The surface covered by this nanobody was a mostly helical patch on a methyltransferase from Myxococcaceae, extending onto neighbouring strands and loops. It offered a tryptophan and a leucine side by side, with charged and polar residues around them.

Target sequence: MEKAVARPELACELQDVVRAADHLLVPRGALFMVYPASRFGELTSVLWLHRMEPRTARWGHPLADRPAKLVLLHAIKAGRADLTVLPPLVLHGDDEHAFTDEVNAMLF

Starting nanobody: QVQLVESGGGLVQAGGSLRLSCAASGFTSSDNVVHWYRQAPGKEREWVAAIISSIGYTHYADSVKGRFTISRDNAKNTVYLQMNSLKPEDTAVYYCNVYAREDDDYYNDYWGQGTQVTVSS

Backbone model:
């Protein structure tokens, strides 16, 4: 399983990761990403440009009643355009450790 | 029946300009991504630029940023590659590729036959 973790950085870093995935992955190869929820539109455009079709997405919320902060996305190279939005992931406040176990289970 | 025809290649002096065209027909949807690739003799095929036809979102390889511009004319089902400030290292066969939606939301790649660009010193 090939993995990539996208940071909340400039768009050129996102494009570099996704372009590299397009170059290196075989058809039906998997790309996994963590990205800022606020930049989801950019993420989907870059993925589409480079043949990465989203298959699952899971929104990460700091608290159940707060807006999502992150999106956890699984894409398939040249896959079907068939997205499933998984149940949300609730983060416990501002501690990165409260987030780590569930995110690690999705990514690893 | 899907067809892609590249045109606009030729011989040009370094520093000059060319505009390549990729005319597409037979596609059932505007849900596609158009890429330009190039291949120089003895080298691997290299990605150059891409555009999402429906929204106009573009990306470029670092080697061509600032010199090449990809654009579209949806009324003509044609994508252009404007190549300015051409260098001898831009010499290659340029290929149009379309990543297009098929039935059941499945995507396929379609390739043109290529057009030669030669940049002389």
């Amino acid at each position: 399983m090939e993995k990539a973790v996208a940071r909340p950085e400039l768009a050129c870093e996102l494009q570099d990761v996704v372009r590299a995935a397009d170059h290196l992955l075989v058809p039906r190869g998997a790309l996994f990403m963590v990205y800022p929820a606020s930049r989801f539109g950019e993420l989907t455009s870059v993925l589409w440009l480079h043949r990465m079709e989203p298959r699952t997405a899971r929104w990460g919320h700091p608290l159940a009643d707060r807006p999502a902060k992150l999106v956890l996305l699984h894409a398939i190279k040249a896959g079907r355009a068939d997205l499933t939005v998984l149940p949300p992931l609730v983060l416990h406040g501002d501690d990165e450790h409260a987030f780590t176990d569930e995110v690690n289970a999705m990514l690893f | 029946q899907v067809q892609l025809v590249e045109s606009g290649g030729g011989l040009v002096q370094a520093g000059g300009s060319l505009r390549l065209s990729c005319a597409a027909s037979g596609f059932t949807s505007s849900d596609n991504v158009v890429h330009w690739y190039r291949q120089a003799p003895g080298k691997e095929r290299e990605w150059v630029a891409a555009i999402i036809s429906s929204i106009g979102y573009t990306h470029y390889a670092d080697s061509v940023k600032g010199r090449f511009t990809i654009s579209r004319d949806n009324a003509k089902n044609t994508v252009y590659l404007q190549m300015n400030s051409l260098k001898p290292e831009d010499t290659a066969v340029y290929y149009c590729n379309v990543y297009a939606r098929e039935d059941d939301d499945y995507y396929n790649d379609y390739w043109g036959q290529g057009t030669q660009v030669t940049v002389s010193s």

Residues are numbered consecutively along each chain, without an antibody numbering scheme. All structures and changes in binding described here were calculated, and none was measured.

At the outset, the nanobody's CDR1 and CDR2 lay over target W48 and L49, with CDR2 also reaching Q15, S45 and V46. Binder H35, Y37, N97, Y99 and D109 surrounded target R51, and CDR3 continued past target E53 to the loop beginning at A78. Each round was compared with the parent, meaning the best design up to that point.

Round 1 made the substitution I52→T in CDR2, where the isoleucine rested against target S45, W48 and L49. Predicted binding was greatly reduced, and the variant could not be placed reliably on the target. Threonine keeps the branched shape but is smaller and carries a hydroxyl, which probably made it a poor partner for the tryptophan and leucine.

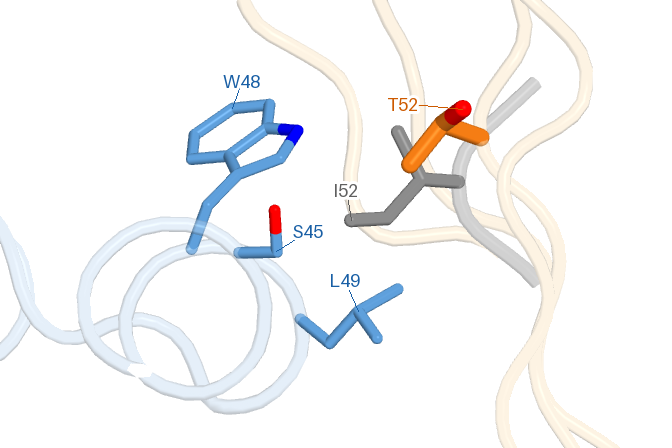
Binder I52→T beside target S45, W48 and L49, with the old side chain gray, the new one orange and target residues blue. Dashes in these pictures mark polar contacts in a single prediction; the description keeps to bonds found in a majority of the models.

Round 2 combined D104→S/D109→E in CDR3. Binder D104 only grazed target R80, whereas D109 lay against target R51 and formed a salt bridge with it. The calculation disfavored the pair. S104 made no lasting contact. E109 kept the bridge, but binder H35, Y37 and N97 all lost their hold on R51, despite new polar contacts elsewhere. The longer acid may have displaced the arginine, although the two substitutions were not separated.

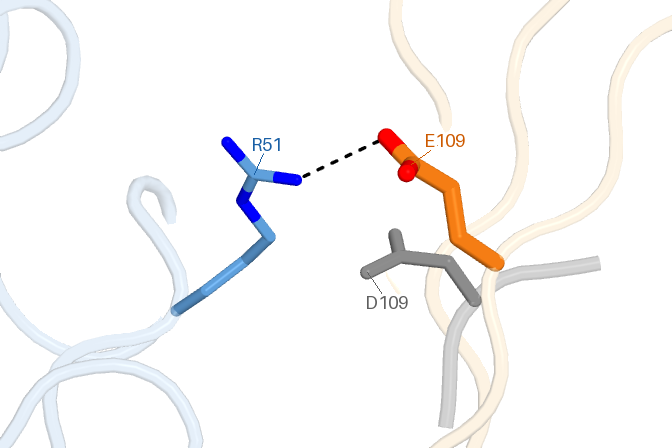
Binder D109→E with target R51.

In round 3, D104→Q alone replaced the aspartate that brushed target R80. Predicted binding was improved, and the variant became the parent. The glutamine had no persistent contact with the target, so the contacts did not explain the gain.

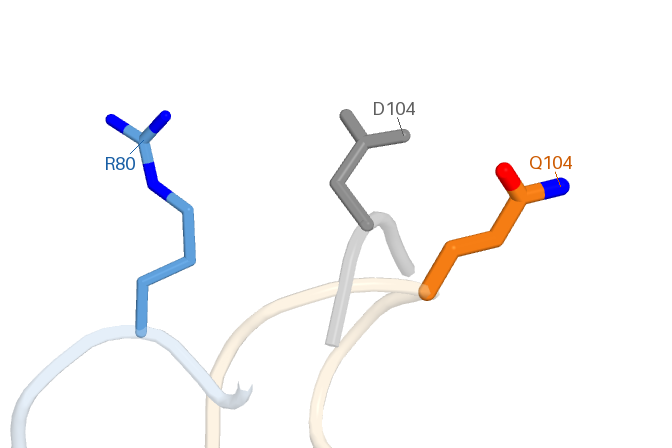
Binder D104→Q near target R80.

Round 4 tried I52→L, exchanging the isoleucine over target S45, W48 and L49 for its isomer. The predicted effect was negative. Leucine retained only W48, while binder H59 lost target L49 and binder D105 lost a backbone hydrogen bond to target A81. Since size and hydrophobicity were conserved, the different branching was the likely cause.

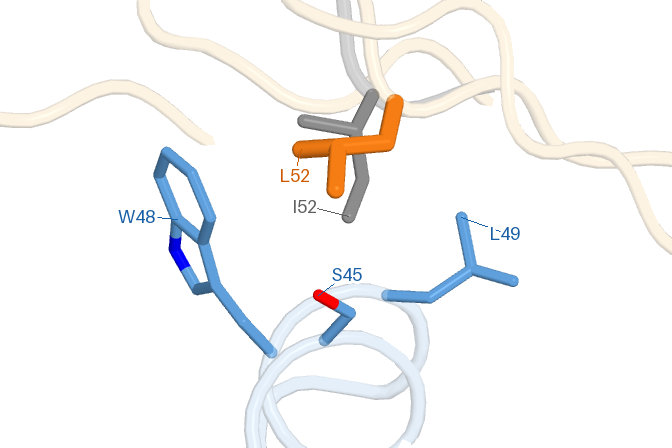
Binder I52→L with target S45, W48 and L49.

Round 5 introduced D31→N in CDR1, at an aspartate lying against target W48. This substitution was disfavored by the calculation. Asparagine still met the tryptophan, and binder D105 gained a salt bridge to target R80, leaving no evident structural reason for the decline.

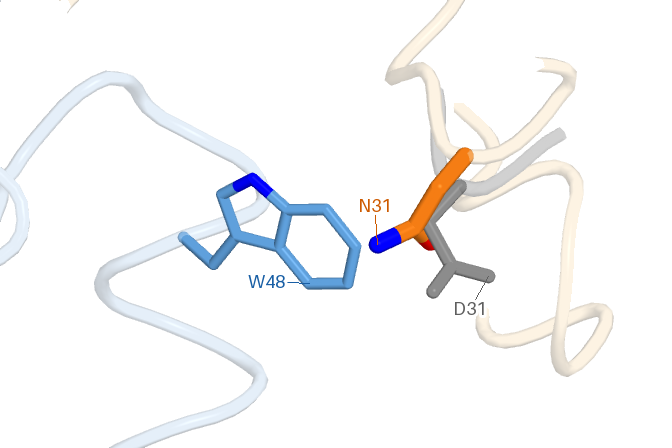
Binder D31→N beside target W48.

The substitution in round 6 was Y107→P, at a CDR3 tyrosine that leaned on target E53. The predicted effect was positive, and the proline was carried forward. It settled against target W48 and A78. Binder Y99 and R101 also reached W48, and binder D31 formed a hydrogen bond to it, while the hydrogen bonds from binder Y99 to target E53 and from binder D105 to target A81 disappeared. The compact, rigid ring plausibly helped CDR3 close around the tryptophan.

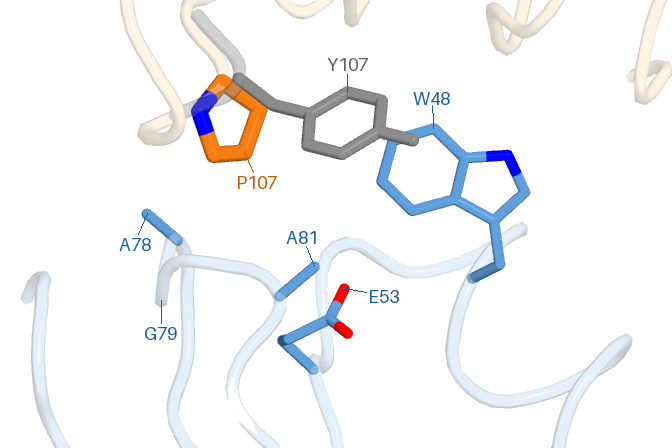
Binder Y107→P among target W48, E53, A78, G79 and A81.

Round 7 tested N32→Y at a CDR1 residue on the fringe of target W48. Predicted binding was essentially unchanged, and the parent was kept. The tyrosine was just as marginal a contact, suggesting that this position could not bring a larger ring to bear on the target.

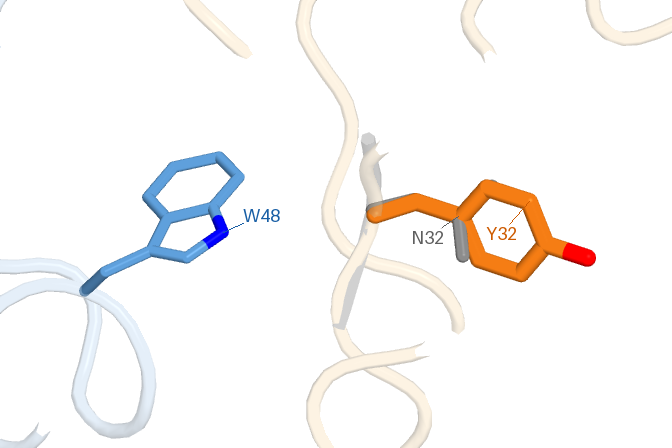
Binder N32→Y near target W48.

Round 8 paired Y106→F/D109→Y in CDR3. Binder Y106 lay along target G79 and R80, and D109 supplied the salt bridge to target R51. The calculation strongly disfavored the variant and found no dependable binding arrangement. Replacing the arginine's counter-charge with a bulky ring seemed the likelier cause, but a contribution from the missing hydroxyl at 106 could not be excluded.

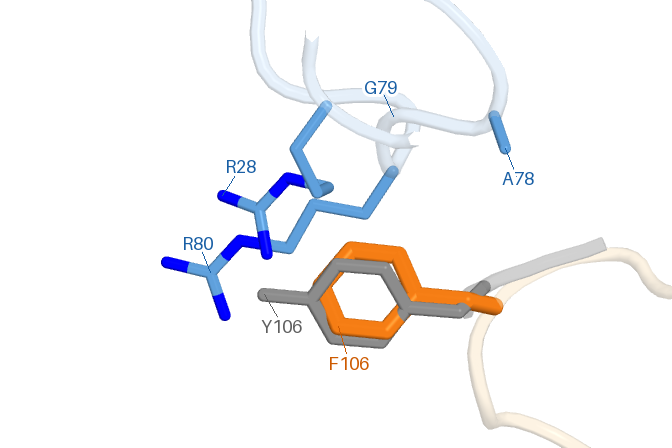
Binder Y106→F, with the variant overlaid on the earlier design's pose, near target R28, A78, G79 and R80.

Round 9 returned to I52→L, now in the parent carrying P107, where the isoleucine still touched target S45, W48 and L49. This time the predicted effect was neutral, and isoleucine stayed. Leucine again held only W48. Binder D31 lost its hydrogen bond and binder Y57 left target S45, but Y57 reached target Q15, and binder H59 engaged target D16 and R19. Those additions may have offset the losses, so the cost of leucine appeared to depend on its surroundings.

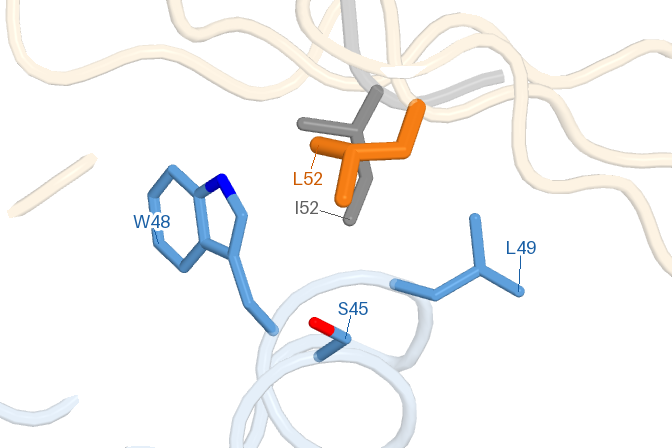
Binder I52→L in the P107 background, with target S45, W48 and L49.

Round 10 joined D31→N/T58→Y. Binder D31 was hydrogen-bonded to target W48, while T58 in CDR2 had no regular contact. Predicted binding was improved, and both substitutions entered the parent. N31 lay against W48 without the hydrogen bond, and Y58 just reached target L49. Binder Y99 moved from W48 to target A78 and regained its hydrogen bond to target E53, which binder P107 now also touched. This adjustment of CDR3 may have mattered, but neither substitution could be credited individually: D31→N had been tested alone only in an earlier parent, where it was disfavored.

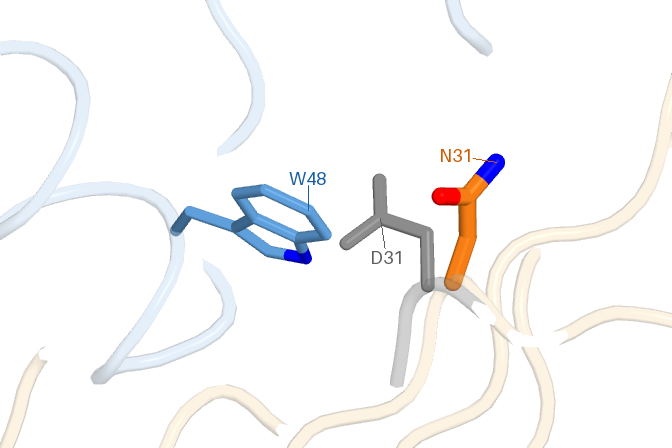
Binder D31→N, one of the paired substitutions, beside target W48.

In round 11, Y58→W enlarged the ring that skimmed target L49. The calculation showed no clear preference, and tyrosine was retained. Tryptophan made the same faint contact, as might be expected at the rim of an interface, where extra bulk has little to meet.

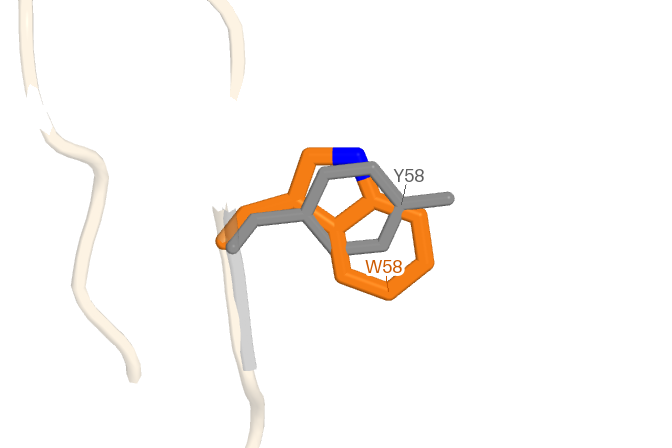
Binder Y58→W, with no target residue close enough to be drawn.

Round 12 altered two CDR2 residues, I52→P/Y57→N. In this parent, I52 touched target W48 and L49, while Y57 covered target S45, V46 and L49 and hydrogen-bonded to target Q15. The predicted effect was strongly negative. Proline kept only L49, and asparagine scarcely reached S45 and L49. Binder H59 took over the bond to Q15, but binder H35 and P107 lost contacts. Together, the smaller side chains probably left too much of the helix uncovered.

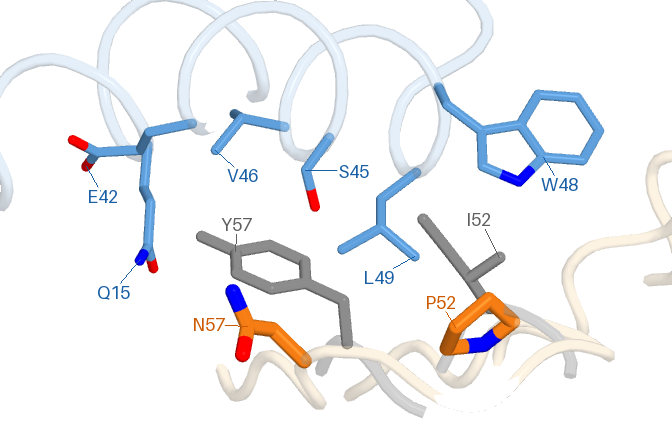
Binder I52→P/Y57→N with target Q15, E42, S45, V46, W48 and L49.

Round 13 brought together Y58→F/Y99→V. Binder Y58 was peripheral to target L49, whereas Y99 in CDR3 contacted target R51, E53 and A78 and hydrogen-bonded to E53. Predicted binding was sharply reduced. F58 remained peripheral, and V99 made only glancing contact with R51. Binder P107 and D109 lost packing, although binder Q104 and D105 gained hydrogen bonds to the target loop at R80 and A81. Removal of the ring and hydroxyl at 99 was the more probable cause, though it was not isolated.

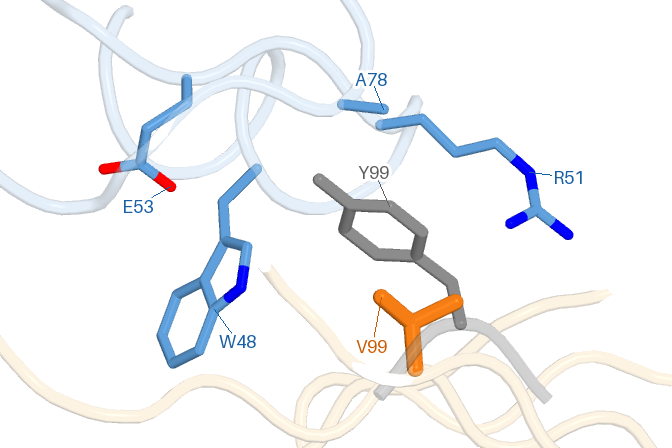
Binder Y99→V with target W48, R51, E53 and A78.

Round 14 made the single substitution D109→S, at the aspartate paired with target R51. It was heavily disfavored by the calculation. Serine had no sustained target contact, and binder H35 also came away from the arginine. The carboxylate seemed both to balance the charge of R51 and to position it for its other partners, a reading consistent with the earlier variants containing glutamate or tyrosine.

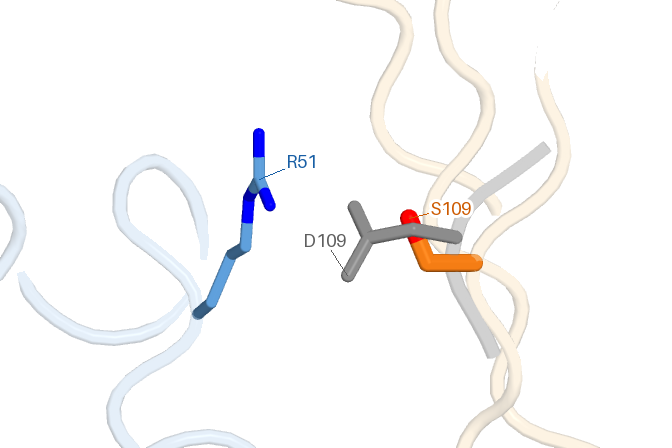
Binder D109→S with target R51.

Round 15 examined Y57→W, at the tyrosine that spanned target S45, V46 and L49 and bonded to Q15. A large reduction in binding was predicted. The indole lay on target E42 and S45, giving up the other contacts. Binder H59 picked up Q15, but binder A50 lost L49, and binder P107 lost target E53 and G79. The larger ring apparently could not occupy the tyrosine's place.

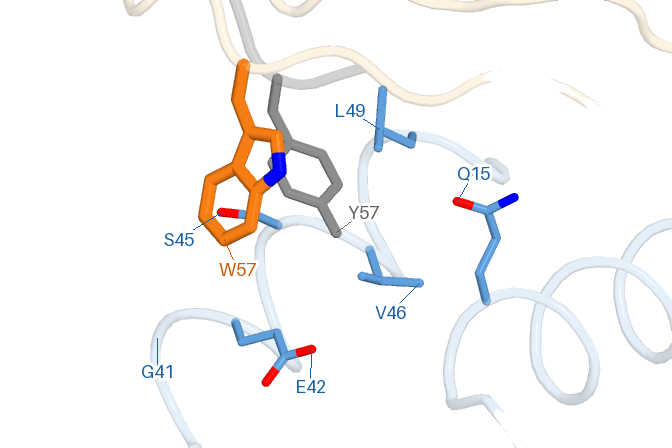
Binder Y57→W among target Q15, G41, E42, S45, V46 and L49.

In round 16, P107→D replaced the proline nestled against target E53, A78 and G79. The predicted effect was markedly negative. Aspartate found no stable contact, and neighbouring binder Y106 lost target R28 and G79. A close approach between two acids, binder D62 and target D16, was relieved, but evidently to little benefit. A more flexible loop and a negative charge near E53 were both plausible costs.

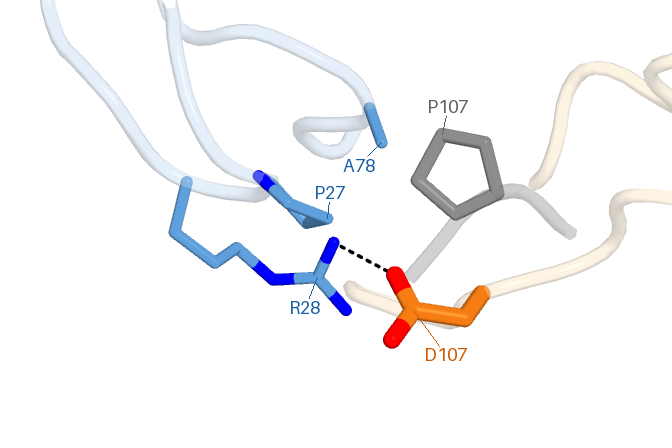
Binder P107→D, with the old binder overlaid on the new pose, near target P27, R28 and A78.

Round 17 placed Y57→D at the CDR2 tyrosine contacting target Q15, S45, V46 and L49. The calculation disfavored it by a wide margin. Aspartate did little more than brush S45. Binder H59 engaged Q15 and L49, but binder H35 lost target R51, and binder Y99 and P107 loosened from target E53. A short, charged side chain was presumably unable to cover the valine and leucine as the ring had.

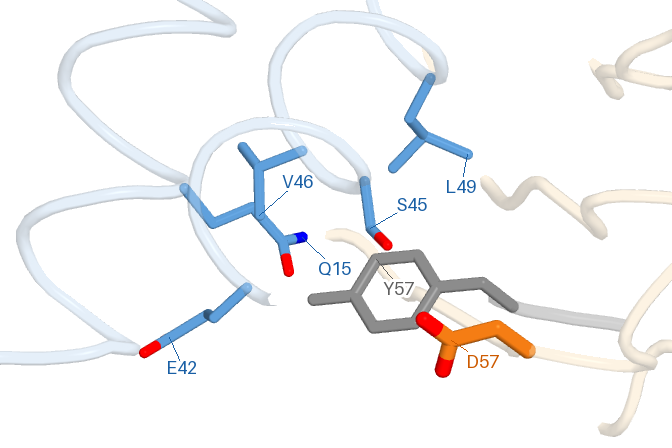
Binder Y57→D with target Q15, E42, S45, V46 and L49.

Round 18 tried I52→M, where the isoleucine sat against target W48 and L49. Predicted binding was much reduced, and no trustworthy model of the complex emerged. Methionine is hydrophobic but long and flexible. Taken with threonine and leucine, it suggested that the site needed a compact shape as well as a nonpolar surface.

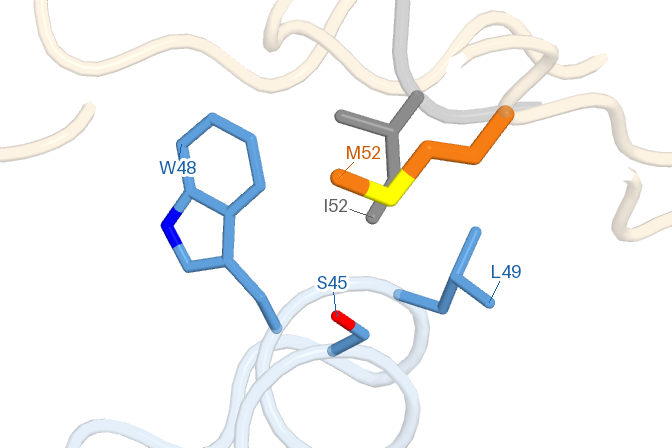
Binder I52→M beside target S45, W48 and L49.

Round 19 introduced Y99→K, at the tyrosine that touched target R51, E53 and A78 and hydrogen-bonded to E53. The predicted effect was severely negative, with the binder's placement left uncertain. Lysine might in principle have paired with E53, but it would also have brought a positive charge close to R51. Like valine, it lacked the flat ring that probably allowed tyrosine to serve both residues.

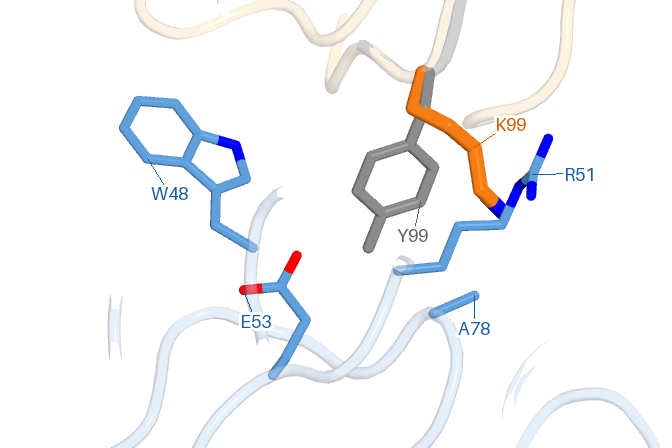
Binder Y99→K, with the variant overlaid on the earlier design's pose, near target W48, R51, E53 and A78.

The best design overall was the parent established in round 10, carrying D31→N/T58→Y/D104→Q/Y107→P. Its predicted binding was greatly improved over that of the starting nanobody, and its interface was modelled with confidence.

Final nanobody: QVQLVESGGGLVQAGGSLRLSCAASGFTSSNNVVHWYRQAPGKEREWVAAIISSIGYYHYADSVKGRFTISRDNAKNTVYLQMNSLKPEDTAVYYCNVYAREDQDYPNDYWGQGTQVTVSS

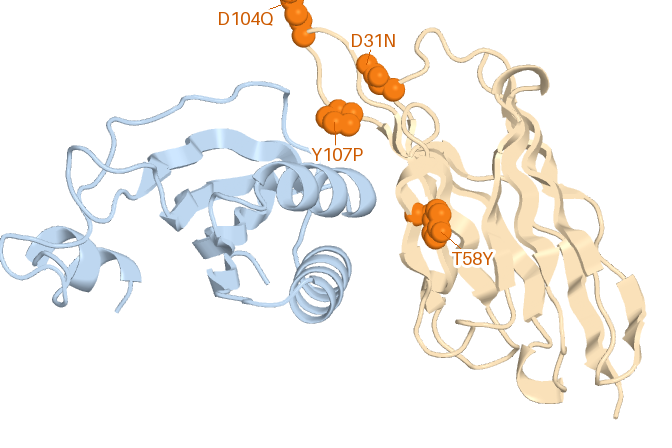
The whole final complex, with the target pale blue, the binder pale orange and side chains that differ from the start shown as orange spheres.

On this target, the predictions favored a closely fitted cover for W48 and L49 beside a polar enclosure for R51. Binder V33, A50 and I52 supplied compact nonpolar side chains for the former, with isoleucine preferred at 52 and leucine at best its equal. Tyrosine at binder 57 extended the cover to target V46 while bonding to Q15. Target R51 was best served by aspartate at binder 109, supported by H35, Y37 and N97, and by a tyrosine at 99 that also bonded to target E53. At binder 107, the calculation favored proline against the target loop at A78 and G79. Glutamine was preferred to aspartate at binder 104 for no visible reason, and N31 and Y58 were favored as a pair.

The predictions argued against polar or long, flexible residues at binder 52, an oversized ring or short acid at 57, lysine at 99, an acid at 107 and loss of the carboxylate at 109. Larger aromatic side chains at the peripheral binder positions, as in N32→Y and Y58→W, brought no predicted benefit.